The target is the bromodomain of human BAZ1A (ACF1), a subunit of chromatin-remodeling complexes. The site consists mostly of loops, with a few adjoining helical residues, and the binder is an antibody Fv.

Target: GGVHELSAFEQLVVELVRHDDSWPFLKLVSKIQVPDYYDIIKKPIALNIIREKVNKCEYKLASEFIDDIELMFSNCFEYNPRNTSEAKAGTRLQAFFHIQAQKL

Starting design: VH: QVQLVESGGGVVQPGRSLRLSCAASGFTFSSYAMHWVRQAPGKGLEWVAVISYEGSDKYSVDSVKGRFTISRDNSKNTLFLQMNSLRAEDTAVYYCARKPYYSRGTYFDPWGQGTTVTVSS VL: QSVLTQPPSVSAAPGQKVTISCSGSSSNIGNEFVSWYQQLPGTAPKLLIYYNNKRPSGIPDRFSGSKSGTSTTLGITGLQTGDEADYYCATWDDSLDAYVFGGGTKLTVL

Predicted starting complex, target first:
């Protein structure tokens, strides 16, 4: 990615943060609040971290950006059972992401 | 029916130790993080400690750190709180509580009935 | 030393509405989900509200929760004498790395 792709990444992250179902993904899970999380999830990631990586131009390829977003959803589904509010929010936000990502 | 039943409270002198137990039933105990919350007489609720469902990660409030140790035995569906070097300010009803399995949000459901610890001379 | 501030007491007549406020900061209520607990005299706390405004099964809809900025409110309509209890707000605090409770509000139904 060039400057055009980085601007597109930022726009997409902003749309994800604004979405009603972003609440499980805005920041990293606290180890003290959820002491088992990091025993299960080895590559933690959240929208605030992804947004910072976009701002620092750390994504060289669109695939790297997409991989971090998909990792974020994969972590949610790995930790949370499918019938939980977190997993349902993840399903809806991922569907929204897939639609928005077509614009890349 | 999901139940949590605490035991092991009593009257002890300052500097002594007590071990509280919480017997769990009606759910898969090993799938949940477990907590202790206490309530001094006539006062509000204070979070004390949490333990991960495998028992490997433990955290406690600063006022009890180094004195209280939370532990669990998943084969017996039992949560423990080892309380050493007890002080008068540790006098409270002690509740065990379950945190639902979620990556976000904080709430406790259910709570046990509590067990009373009185630290006095 | 509660980081969440609640009024010590509120009162209202049967059938009326009451609200109980809970004030915090950006390190707790402003960034985290709130829960509310009812503690009837001589009993353990019982969950009333979670995720700011959701009710567990078995809690009637006359109990409601809301959150705005760094404050949250428990609403109770159609007051009954059986609602006489202590009420606590609770959340996570990022600065303390701890769960925190409000000081509690005693509701008297007269």
């Amino acid at each position: 990615g060039g400057v055009h792709e980085l601007s597109a990444f930022e726009q997409l992250v902003v749309e994800l943060v604004r979405h009603d179902d972003s609440w499980p993904f805005l920041k990293l899970v606290s180890k003290i609040q959820v002491p088992d999380y990091y025993d299960i999830i080895k590559k933690p990631i959240a929208l605030n971290i992804i947004r910072e990586k976009v701002n620092k131009c750390e994504y060289k390829l669109a695939s790297e950006f997409i991989d971090d977003i998909e990792l974020m959803f994969s972590n949610c589904f790995e930790y949370n059972p499918r019938n939980t509010s977190e997993a349902k929010a993840g399903t809806r936000l991922q569907a929204f992401f897939h639609i928005q990502a077509q614009k890349l | 029916q999901v139940q949590l039943v605490e035991s092991g409270g009593g009257v002890v002198q300052p500097g002594r130790s007590l071990r509280l137990s919480c017997a769990a039933s009606g759910f898969t105990f090993s799938s949940y993080a477990m907590h202790w919350v206490r309530q001094a007489p006539g006062k509000g609720l204070e979070w004390v400690a949490v333990i991960s469902y495998e028992g490997s990660d433990k955290y406690s409030v600063d006022s009890v750190k180094g004195r209280f140790t939370i532990s669990r035995d998943n084969s017996k569906n039992t949560l423990f709180l080892q309380m050493n070097s007890l002080r008068a300010e540790d006098t409270a009803v002690y509740y065990c509580a379950r945190k639902p399995y979620y990556s976000r949000g904080t709430y406790f459901d259910p709570w046990g009935q509590g067990t009373t610890v009185t630290v006095s001379s | 030393q509660s980081v969440l501030t609640q009024p010590p007491s509120v009162s209202a007549a049967p059938g009326q509405k009451v609200t109980i406020s809970c004030s915090g900061s950006s390190s707790n209520i402003g960034n985290e989900f709130v829960s509310w607990y009812q503690q009837l005299p001589g009993t353990a706390p019982k969950l009333l509200i979670y995720y700011n405004n959701k009710r567990p099964s078995g809690i009637p809809d006359r109990f409601s929760g809301s959150k705005s900025g760094t404050s949250t409110t428990l609403g109770i309509t159609g007051l009954q004498t059986g609602d006489e209890a202590d009420y606590y707000c609770a959340t996570w605090d990022d600065s303390l790395d701890a769960y925190v409770f409000g000081g509690g509000t005693k509701l008297t139904v007269l």

All structures here are modelled, and every verdict on binding comes from a calculation on the predicted interface, not a measurement. Numbering is sequential along each chain. Binder residues carry VH or VL; unprefixed residues belong to the target.

At the start, CDR-H2 lies against the target's K31–D39 stretch, CDR-H3 reaches P24, Y79, N80 and E86, and VL covers W23, K27, I32 and Q33.

Mutant 1, VH G105H with VL Y99N, leaves predicted affinity about the same and is dropped. The histidine only grazes W23, Q33 and E86. The shorter asparagine loses the tyrosine's packing and hydrogen bond at Q33, perhaps offset by new CDR-H3 packing on V34, Y79 and N80.

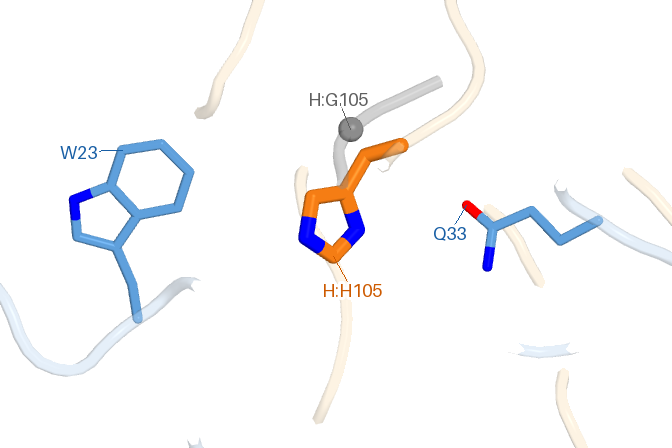
VH G105H near W23 and Q33, with the old side chain gray, the new one orange and target residues blue. Throughout, dashed lines are the polar contacts of just the one model drawn; the text counts only contacts that most of the models share.

Mutant 2, VH P110Y with VL Y51E, is strongly favored by the calculation and becomes the current lead. VL Y51 packed on W23 and hydrogen-bonded to E86; the glutamate instead bonds to S85, as VL K54 now does. VH 110 stays off the target, so the polar contacts at this serine are the likelier explanation.

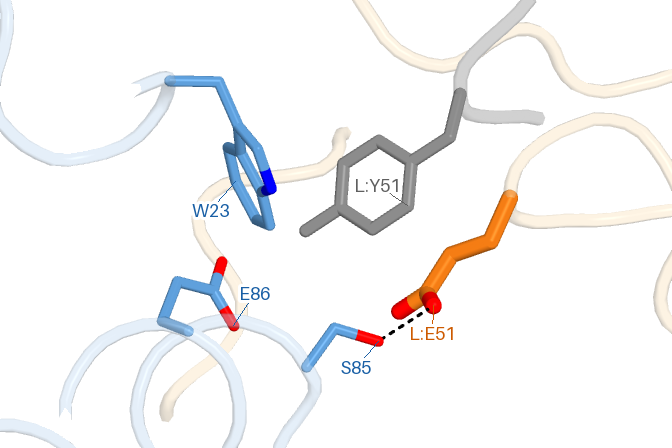
VL Y51E with target W23, S85 and E86.

Mutant 3 combines VH D57L and VH Y59L, and predicted affinity decreases sharply. The edits remove a charge near the similarly acidic D39 and a ring resting on K31 and I32. Losing the ring may be costly, but the modelled pose is too uncertain to tell.

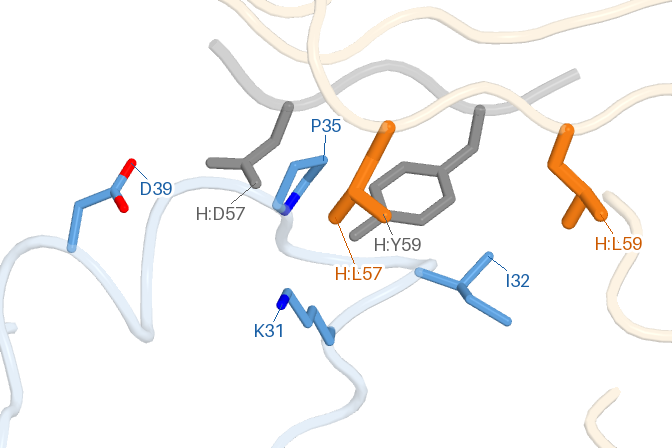
VH D57L and VH Y59L with target K31, I32, P35 and D39.

Mutant 4, the reversion VH Y110P plus VL N31D, is computed to be slightly favorable and is kept. Neither position holds a target contact, although VH V50 regains its packing on P35. The earlier gain apparently does not need VH Y110.

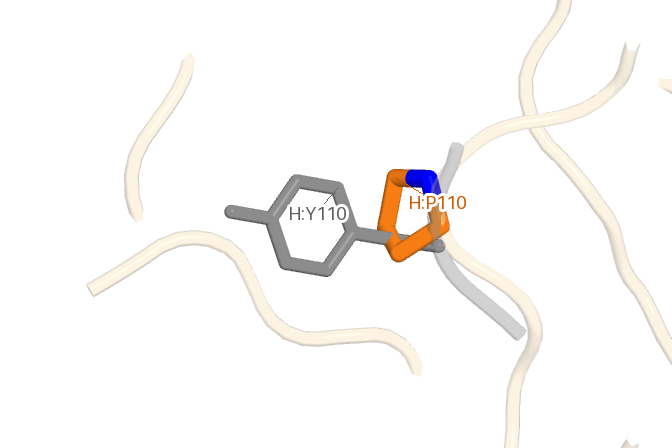
VH Y110P, with no target residue near enough to draw.

With VH D57L, VL K54T and VL D94S, mutant 5 shows essentially unchanged predicted affinity, and the current lead stands. Leucine packs on K31 and P35, threonine loses the S85 bond, and serine replaces the K27 salt bridge with a hydrogen bond. Gains and losses may cancel.

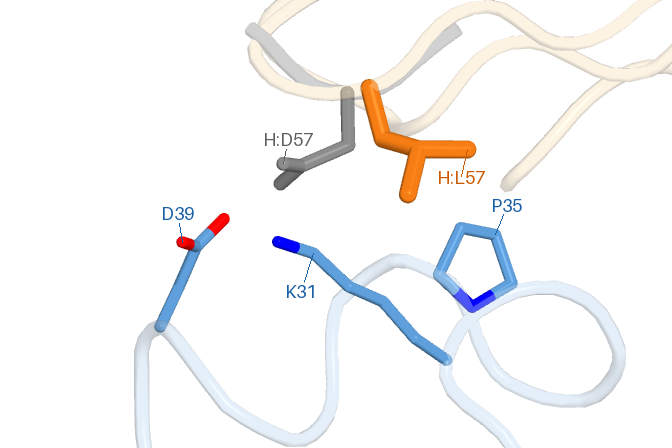
VH D57L with target K31, P35 and D39.

Mutant 6 carries VH Y59L, VH R104F and VL D97S and is strongly disfavored by the calculation. The old tyrosine and aspartate both packed on I32, while the arginine donated a hydrogen bond to the P24 backbone, which a phenyl ring cannot do. No reliable pose emerges, so the cause remains open.

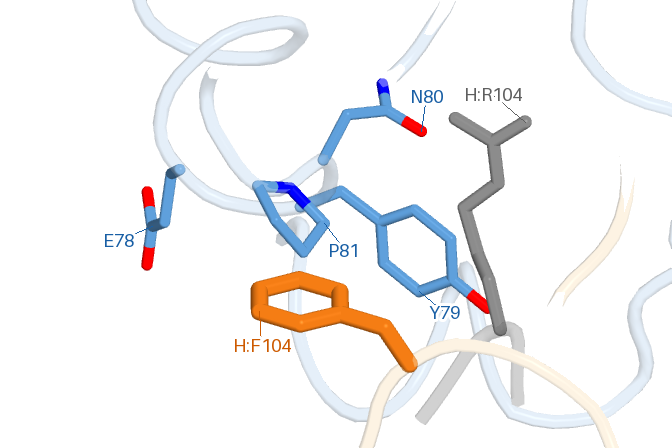
VH R104F, with the old binder laid onto the new pose, beside target E78, Y79, N80 and P81.

For mutant 7, VH S31R, VH S56K and the reversion VL D31N, predicted affinity increases slightly, and all are carried forward. None of the new side chains holds a steady contact, though lysine may suit the nearby acidic D39. Elsewhere, VH Y101 gains a backbone hydrogen bond to Y79, and VH Y102 packs on T84.

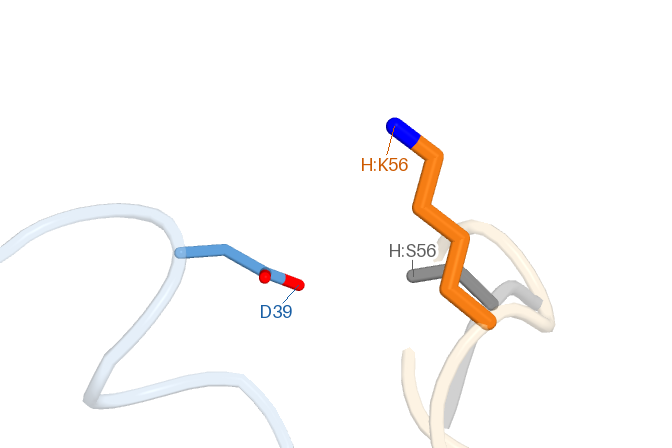
VH S56K with target D39.

Mutant 8 makes the VH edits R31S, E54S, D57E, Y101S and G105A. It is slightly favored by the calculation and becomes the current lead. VH S101 gives up the ring's packing on I40 but keeps the backbone bond to Y79, and VH A105 adds a backbone bond to Q33. VH S54 skims D36 and D39, while VH E57 remains near D39. No single edit can be credited.

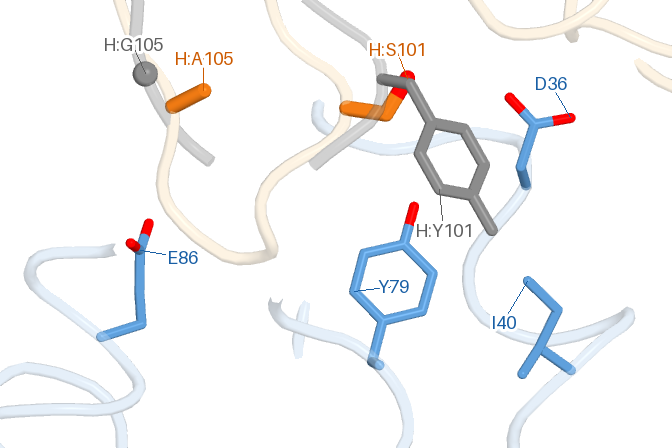
VH Y101S and VH G105A with target D36, I40, Y79 and E86.

Mutant 9, VH S52K, VH Y59F and VL D94W, is computed to be highly unfavorable. Lysine gains a salt bridge to D39, but tryptophan forfeits the one to K27. Phenylalanine holds I32 while releasing K31 and P35, and VH A33 and VH V50 also leave P35. Disturbed packing around this proline plausibly contributes.

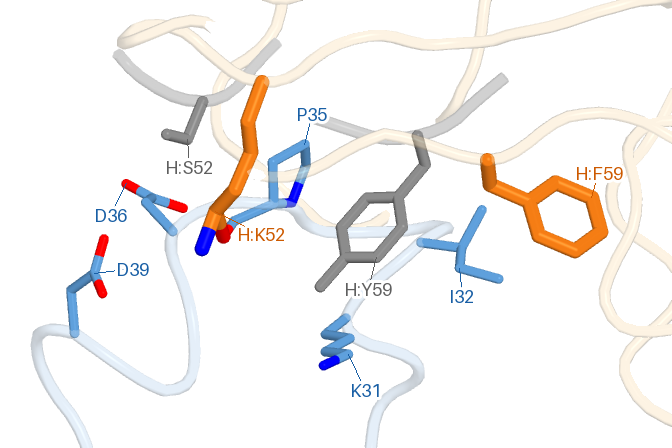
VH S52K and VH Y59F with target K31, I32, P35, D36 and D39.

In mutant 10, VH E57D with VH S101L, predicted affinity decreases. The shorter acid still sits near D39, while leucine loses serine's backbone bond to Y79. Tyrosine also made that bond, so size alone seems an unlikely explanation.

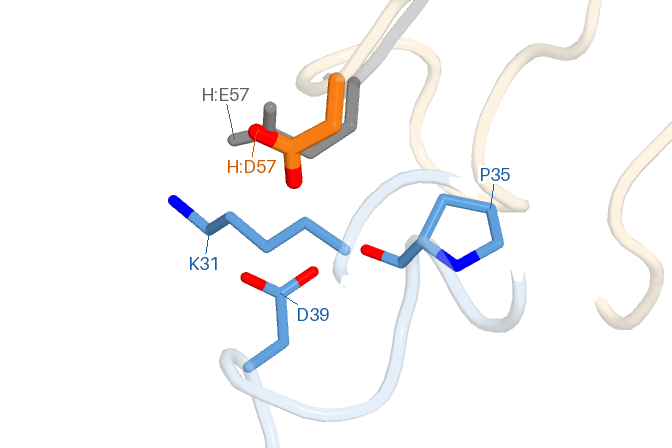
VH E57D with target K31, P35 and D39.

Mutant 11 pairs VH E57D with VL N52T, is computed to be neutral and is set aside. Aspartate forms a salt bridge with K31 but lies near both D36 and D39, possibly balancing attraction with repulsion. VL 52 stays off the interface.

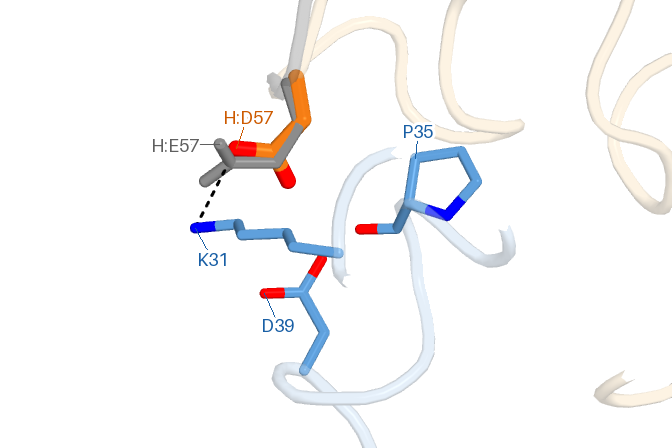
VH E57D beside target K31, P35 and D39.

Mutant 12 introduces VH R104W, VL D94W and VL D97M, and predicted affinity decreases greatly. VH W104 packs widely, reaching V34, Y37 and Y79, but lacks arginine's hydrogen bonds to the P24 and K27 backbones. The VL edits remove the K27 salt bridge and a bond to S30. Added hydrophobic contact seems not to repay these polar losses.

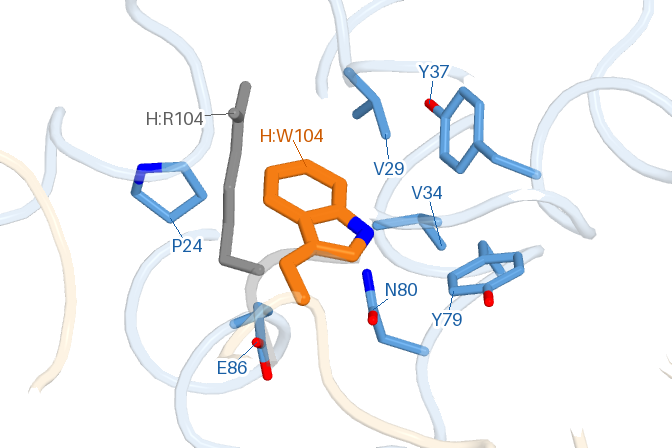
VH R104W with target P24, V29, V34, Y37, Y79, N80 and E86.

Mutant 13, VH E57D, VH Y107H and VL E32H, is favored by the calculation and becomes the current lead. Aspartate again pairs with K31, VL H32 brushes K27 and Q33, and VH 107 makes no steady contact. Since VH E57D also appears in neutral and disfavored mutants, the histidines may matter, though their contacts do not show how.

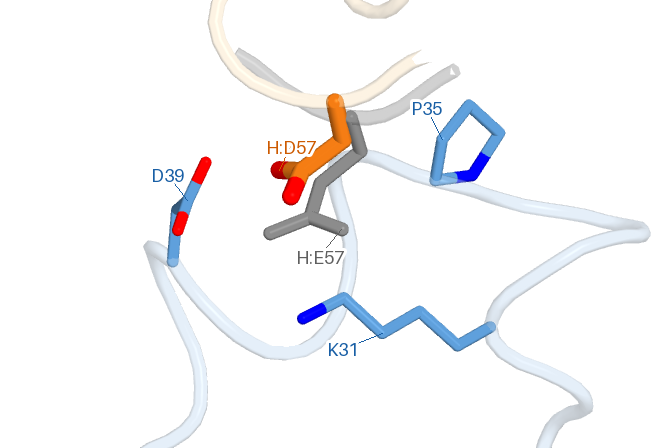
VH E57D near target K31, P35 and D39.

Mutant 14 is VH R104Y alone; predicted affinity holds level, and arginine stays. Tyrosine preserves the packing on W23, P24, V29 and E86 and the bonds to K27 and E86, losing only the P24 bond. A positive charge therefore appears dispensable here.

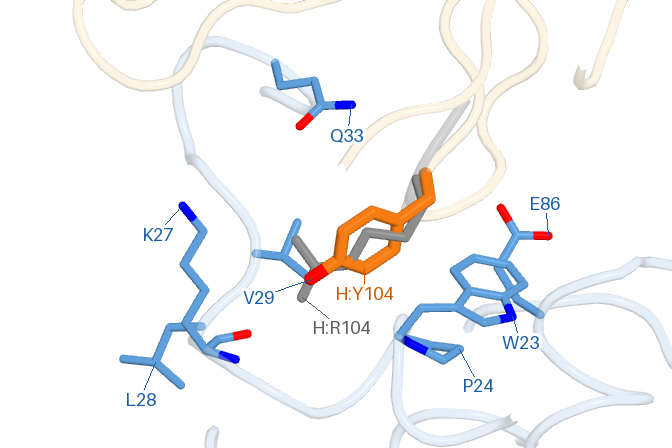
VH R104Y with target W23, P24, K27, L28, V29, Q33 and E86.

Mutant 15, VH V50I, makes no clear difference in the calculation and is not kept. Both side chains pack on P35, so the extra carbon seems merely tolerated.

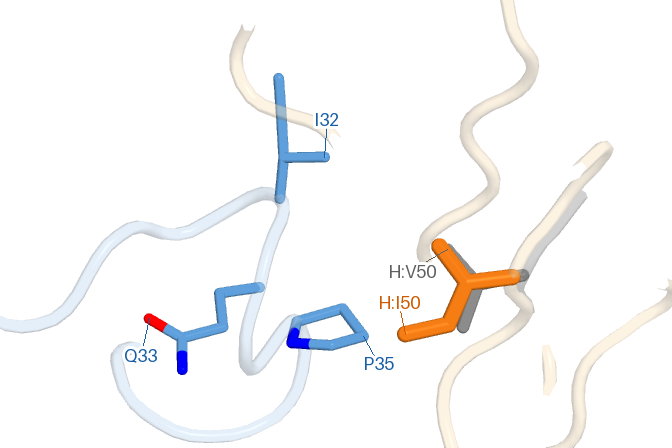
VH V50I with target I32, Q33 and P35.

The best design overall is mutant 13, whose interface is confidently modelled and whose predicted affinity is far above that of the start. It carries E54S, S56K, Y101S, G105A and Y107H in VH, and E32H and Y51E in VL.

Final design: VH: QVQLVESGGGVVQPGRSLRLSCAASGFTFSSYAMHWVRQAPGKGLEWVAVISYSGKDKYSVDSVKGRFTISRDNSKNTLFLQMNSLRAEDTAVYYCARKPSYSRATHFDPWGQGTTVTVSS VL: QSVLTQPPSVSAAPGQKVTISCSGSSSNIGNHFVSWYQQLPGTAPKLLIYENNKRPSGIPDRFSGSKSGTSTTLGITGLQTGDEADYYCATWDDSLDAYVFGGGTKLTVL

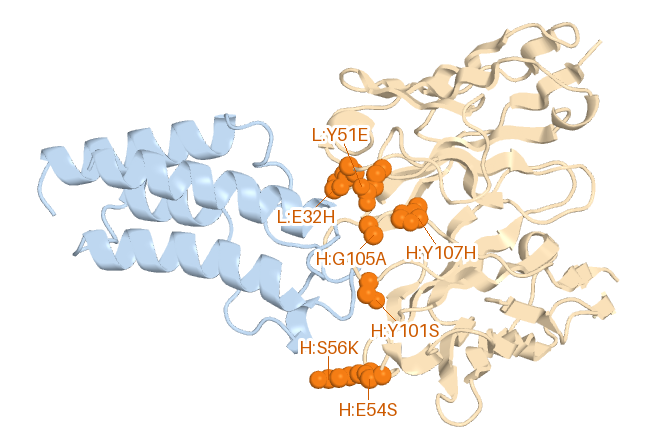
The final complex, with the target pale blue, the binder pale orange and side chains that differ from the start as orange spheres.

Against this target, the predictions favor a CDR-H3 that combines packing with hydrogen bonds. VH S103 engages Y37, Y79 and N80, and small residues at VH 101 and VH 105 bond through their backbones to Y79 and Q33. VH 104 suits a long donor, arginine or tyrosine, that reaches the K27 backbone.

In CDR-H2, they favor tyrosine at VH 59 across K31, I32 and P35, with valine or isoleucine at VH 50 and serine at VH 52 around the proline. In the final model, VH K56 pairs with D39 and VH D57 with K31. In VL, glutamate at 51, bonding to S85, accompanies the largest predicted gain, and position 94 suits a polar partner for K27.

The predictions argue against replacing VH Y59 or trading the polar contacts around K27 for hydrophobic bulk, although each of those changes is seen only alongside other edits.